Q: A proline sits within a helix at this site, among small and oily side chains. The target is a GAF domain-containing protein from Cupriavidus: MTETVNDAAPCVVTLPVPLLAALCDTLARAAKPAIAFDAIGSATAALLGPGLLTINAYRRASSEVVRLWSSDTTAYPVGGRKYKADTPWTRWVLHQGEVFVGEGDAALEAVFDDISTIRGLALSAVVNVPVCERGHCVGTFNFLAARNAWTQSEVAVLRVLAQMAAPAVMAASGCLMPPT

The starting minibinder is: MRRRLSSSEERELLRELIKIAEKLMRYYFRFMGPDSSSSSSFSIKDLLSSDDSSNPVYRSLRRLLRRIIKILF

Co-folded model of the target and the binder:
Amino acid sequence: MTETVNDAAPCVVTLPVPLLAALCDTLARAAKPAIAFDAIGSATAALLGPGLLTINAYRRASSEVVRLWSSDTTAYPVGGRKYKADTPWTRWVLHQGEVFVGEGDAALEAVFDDISTIRGLALSAVVNVPVCERGHCVGTFNFLAARNAWTQSEVAVLRVLAQMAAPAVMAASGCLMPPT
Amino acid sequence: MRRRLSSSEERELLRELIKIAEKLMRYYFRFMGPDSSSSSSFSIKDLLSSDDSSNPVYRSLRRLLRRIIKILF
Repeated sequence: MTETVNDAAPCVVTLPVPLLAALCDTLARAAKPAIAFDAIGSATAALLGPGLLTINAYRRASSEVVRLWSSDTTAYPVGGRKYKADTPWTRWVLHQGEVFVGEGDAALEAVFDDISTIRGLALSAVVNVPVCERGHCVGTFNFLAARNAWTQSEVAVLRVLAQMAAPAVMAASGCLMPPT
Repeated sequence: MRRRLSSSEERELLRELIKIAEKLMRYYFRFMGPDSSSSSSFSIKDLLSSDDSSNPVYRSLRRLLRRIIKILF
């Protein structure tokens, strides 16, 4: 009957109104998508602790992603472009618009071609959140950290932050994708 | 484990939520809108204080915002 949910207090994450207000003040004044991404990245680190955050654009017609922003530009530089082959992961995240929660090496191998880079950064878990606009995935919001597992509250906060990134993702996609 | 807010505290929280919503809409229109000057003129305060009889879109948005506020708090 009694549950030890109280020991999850360090893992229970909320989005406090003062933090949300400060973030929205910054977003409303952002002159460039990079400023919005920096603000969202700072909020992610403040709420979830250390990790790697990347934000990608996705173009469905060409099955390509382009990295728009990275919290570690040495390991994951902006502008990196990848073709995304049809896999269970791309169907789940990019086509169905569902969140992928990966815990441990096998799950990370479903996401990354070279897990050695992830291991070199001591990262062991991922949440990939599709960034959606009008029912279509236009990008991804990808947070990796040194964890055994993700809580529902952590995933929920990441989903909110990811969707807050959508306007900046759309604007930045026009700059970094091939011109028509 | 209830938090009870006074009438003045509820009013202050509502004002903060309206400000947050306005800033998010300005951010959204800045990057998603066809013209940044058009998006910069938008105000949720004006929408919430305007007569809703003449614009069904504004009435629907006002109702949605009020429902979102109730869900959050």

What kind of evidence is there?

A: Every structure and outcome here is a computed prediction, with no assay behind it. Each variant is compared with its parent, the best design so far.

Q: The start has no reliable pose, so no contacts to assign. True or false: L24F with R63K would outperform it.

A: True, by a large predicted margin, and both edits stay. Binder F24, in helix 1, rests on target C24, L27 and M164, while K63 makes no lasting contact. The ring may help settle the binder on this oily patch, though neither edit is isolated.

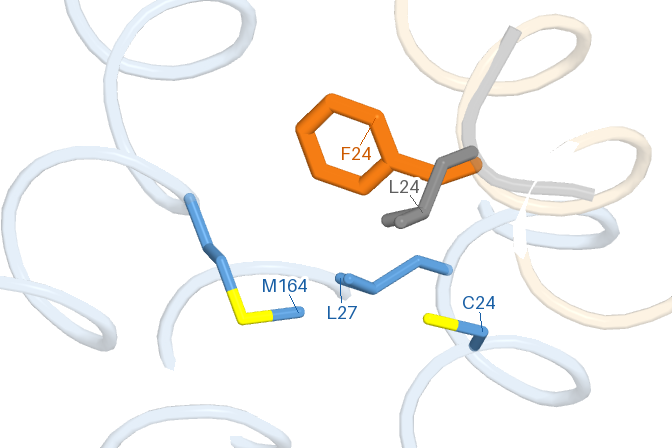
L24F beside target C24, L27 and M164, with the old side chain gray, the new orange and the target blue. Here and below, any dashes link polar atoms that lie close in one sampled model; the text follows the consensus of the predictions, so the two can differ.

Q: Binder F31, in helix 1, lies against target A30, K32, P33, P167 and A171. Would you expect F31Q to destabilise the complex?

A: Yes, it is likely greatly destabilised. No reliable pose remains, suggesting that this parent depends on the ring as an anchor.

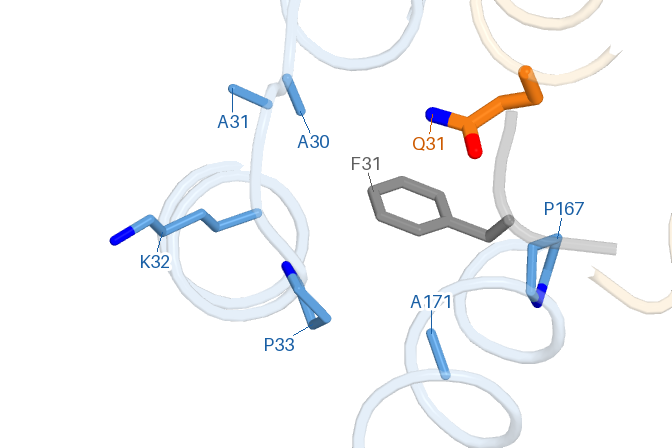
F31Q with target A30, P33, P167 and A171.

Q: Binder S60, in helix 3, has no lasting contact. How would you classify the effect of S60W on binding?

A: Predicted binding is greatly increased, and the edit is kept. W60 lies against target Q163 and P167 and hydrogen-bonds with Q163, including its backbone. The broad indole probably covers surface that serine cannot reach. Binder R30, P56 and K63 also gain contacts.

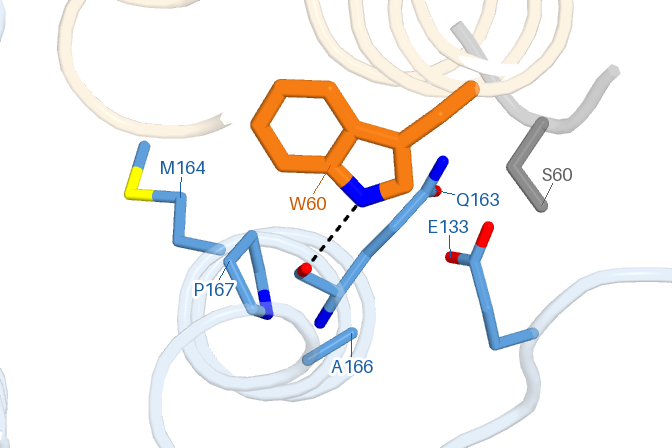
S60W with target Q163, A166 and P167.

Q: Binder F31 keeps the same contacts in this parent. True or false: F31Q would now outperform it.

A: False, it is predicted to fall far short, again without a reliable pose. W60 apparently cannot make up for the missing ring.

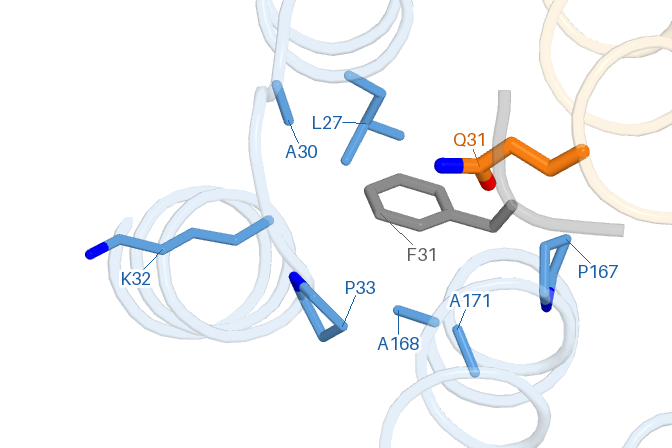
F31Q with target K32, P33, P167 and A171.

Q: Binder L13 grazes target V17, F31 sits as before, and R67 touches and hydrogen-bonds to target Q163 near R159. Would L13I, F31Q and R67L together destabilise the complex?

A: No, it is likely stabilised, and all three carry forward. I13 has no lasting contact. Q31 hydrogen-bonds to the backbone of target A30 and touches P167 and A168, while L67 rests on target R159, V160 and Q163. Binder Y28 and R30 each lose a hydrogen bond. Replacing repulsion between arginines with oily contact may be what makes Q31 affordable, but R67L is not isolated.

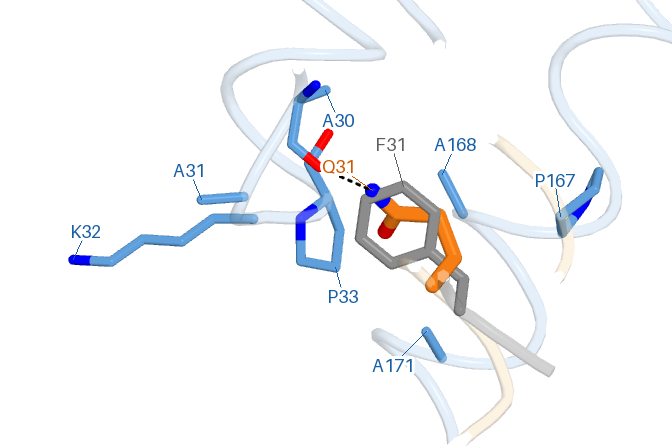
F31Q with target A30, P167 and A168.

Q: Binder Q31 has that backbone bond, and L72 touches target V17. How would you classify Q31E with L72V?

A: Predicted binding is sharply decreased. Both new residues only graze the target, and binder Y27 loses its bond to the backbone of target M164. Glutamate cannot donate a hydrogen bond as glutamine does, and valine has less reach, so either could be responsible.

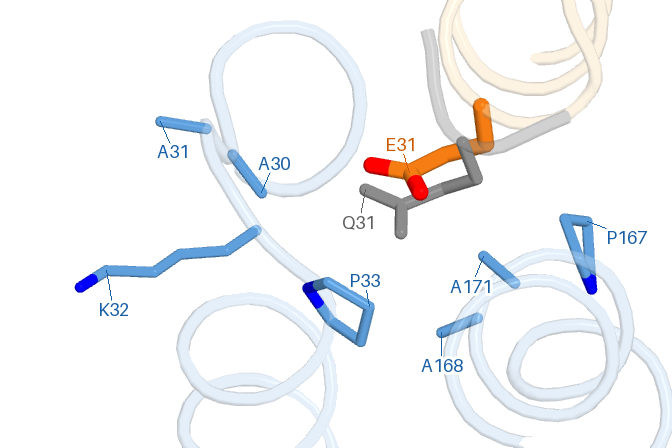
Q31E with target A30, P167 and A168.

Q: Binder L65, in helix 3, has no lasting contact. True or false: L65M would outperform the parent.

A: False, a tie is predicted, so the parent stands. M65 also stays clear of the target, which probably explains it.

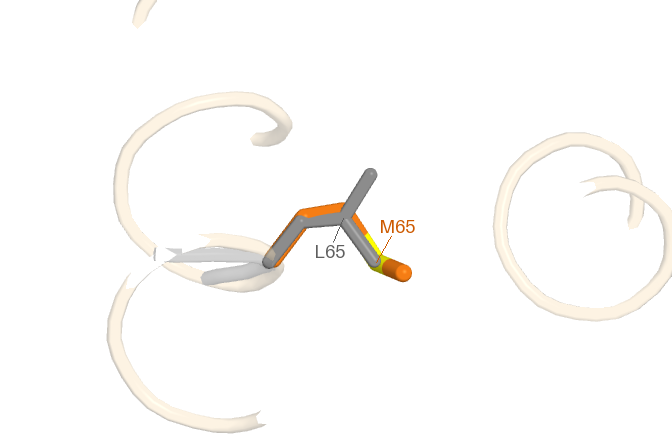
L65M, with no target residue near enough to draw.

Q: Binder F24 now touches target L20, C24 and M164, and binder M32 touches target P167 and M170. Would F24L with M32V destabilise the complex?

A: No, stability likely stays about the same. L24 keeps only target C24, while V32 keeps both partners and adds A171. New contacts from binder K23 and L64 may offset the lost ring.

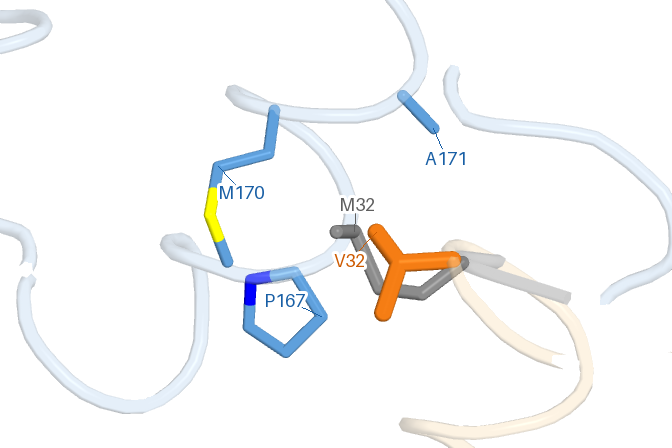
M32V with target P167, M170 and A171.

Q: How would you classify M32V alone, at that same contact with target P167 and M170?

A: Essentially unchanged in the prediction. V32 touches both, so a shorter oily side chain seems sufficient.

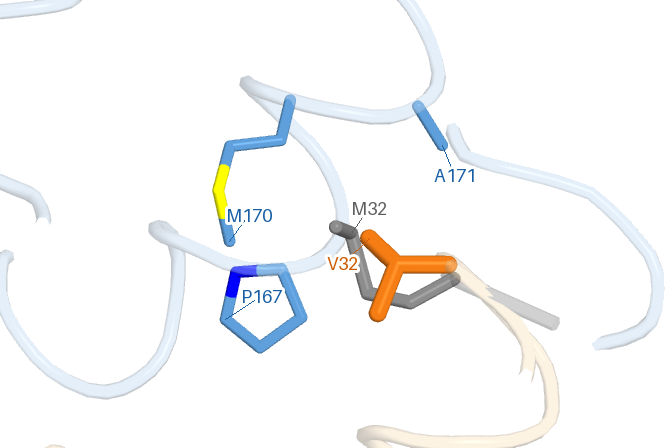
M32V beside target P167, M170 and A171.

Q: Binder I20 rests on target L20, A21 and C24, next to binder F24's patch. True or false: I20V with F24L would outperform the parent.

A: False, they are expected to tie. V20 loses target A21, and L24 touches only target C24. Binder K23 and L64 again gain contacts, perhaps compensating for the smaller side chains.

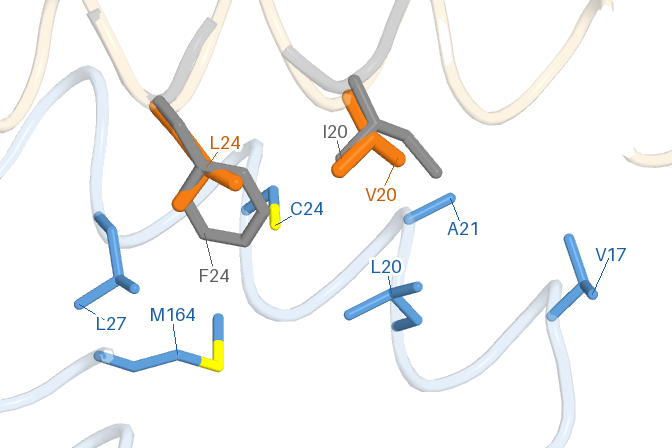
I20V and F24L with target L20, A21, C24 and M164.

Q: Binder S54, in a loop, has no lasting contact, and M32 touches target P167 and M170. Would M32V with S54D destabilise the complex?

A: No, stability is likely about the same. V32 adds target A171, and D54 forms a salt bridge with target R134. A charge pair on a flexible loop may be worth little in water.

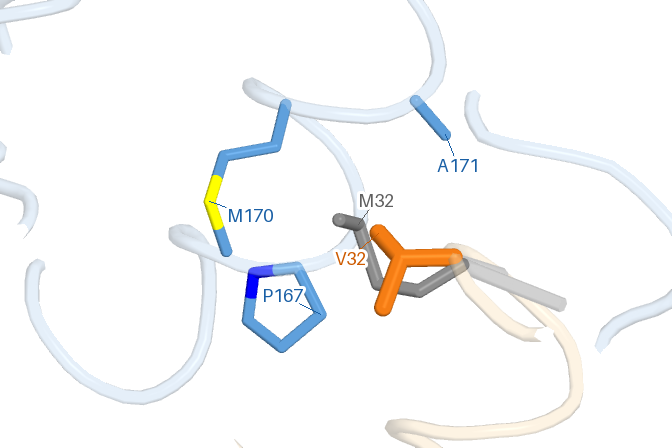
M32V near target P167, M170 and A171.

Q: Binder L72, at the end of helix 3, touches target V17. How would you classify L72M?

A: Predicted binding is about unchanged. M72 reaches target L15 as well, while target V160 trades binder L67 for I71. This looks like an even exchange of oily contacts.

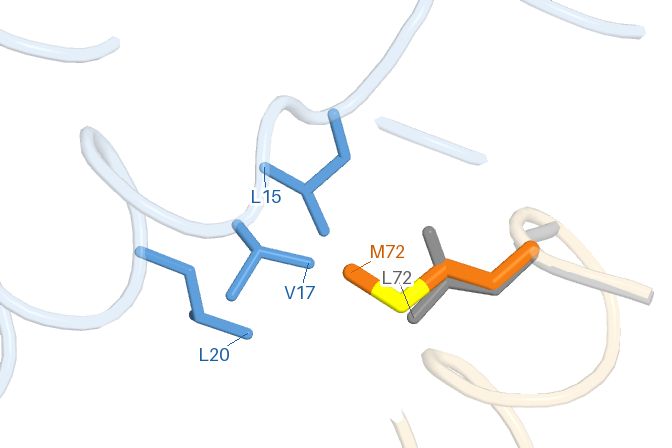
L72M with target L15, V17 and L20.

Q: Neither binder S36, in a loop, nor R66, in helix 3, holds a contact. True or false: S36D with R66K would outperform the parent.

A: False, the prediction is a tie. Neither replacement engages the target, so little probably changes at the interface.

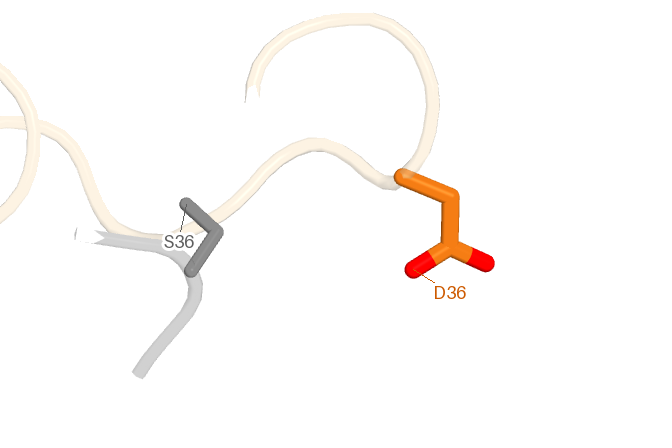
S36D, with no target residue near enough to draw.

Q: Binder F24 and M32 hold their usual patches, and I69 has no lasting contact. Would F24L, M32V and I69S destabilise the complex?

A: No, it likely stays about as stable. L24 keeps target C24, V32 keeps target P167 and M170, and S69 stays clear. Binder K23 and L64 may again take up the slack.

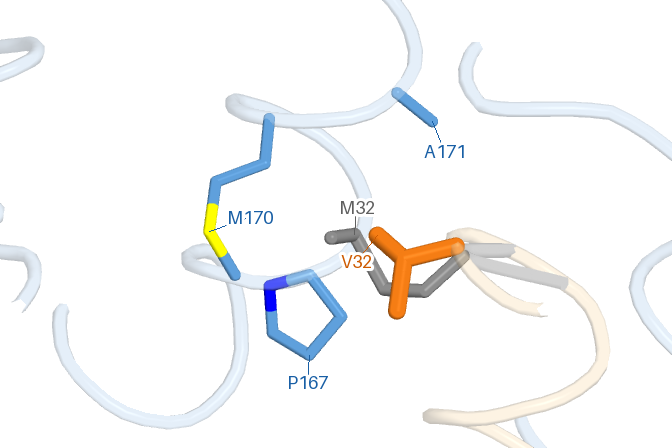
M32V alongside target P167, M170 and A171.

Q: Binder M1 has no lasting contact, E16 grazes target V17, and M32 touches target P167 and M170. How would you classify M1R, E16T and M32L together?

A: Predicted binding is greatly decreased. R1 stays clear, T16 rests on target V17, and L32 leaves both partners for target M177. That shift may be costly, since valine keeps them and ties, but no edit is isolated.

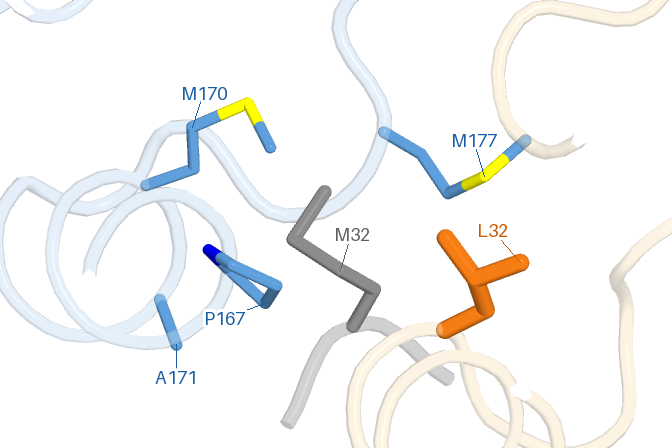
M32L with target P167, M170, A171 and M177.

Q: Which design comes out best?

A: The one carrying L13I, L24F, F31Q, S60W, R63K and R67L, with a confident modelled interface and predicted binding far above the start: MRRRLSSSEEREILRELIKIAEKFMRYYFRQMGPDSSSSSSFSIKDLLSSDDSSNPVYRWLRKLLRLIIKILF

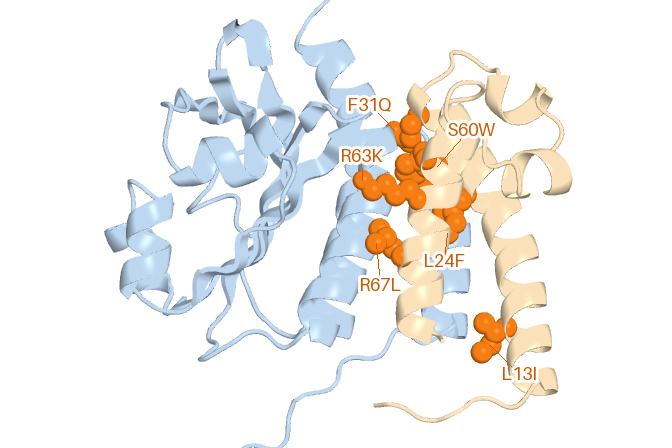
The final complex, with the target pale blue, the binder pale orange and side chains differing from the start as orange spheres.

Q: What does this target want from a binder?

A: The predictions favor two helices covering its oily surface, with hydrogen bonds to its backbone. Binder W60 gives the clearest single gain, placing a large aromatic against target Q163 and P167. Binder Y27 also covers that proline and bonds to the backbone of target M164.

Hydrophobic residues suit binder positions 20 and 24, by target L20 and C24, and position 32, by target P167 and M170, with some freedom in size. They also suit binder positions 64, 67, 68, 71 and 72, along target M164, V160, L15 and V17. Binder K23 and R59 form salt bridges with target D25 and E133, though their value is untested.

Binder position 31 takes phenylalanine, or glutamine when I13 and L67 accompany it. The predictions argue against F31Q without those partners, against the combinations containing Q31E or M32L, and tentatively against positive charge beside target R159.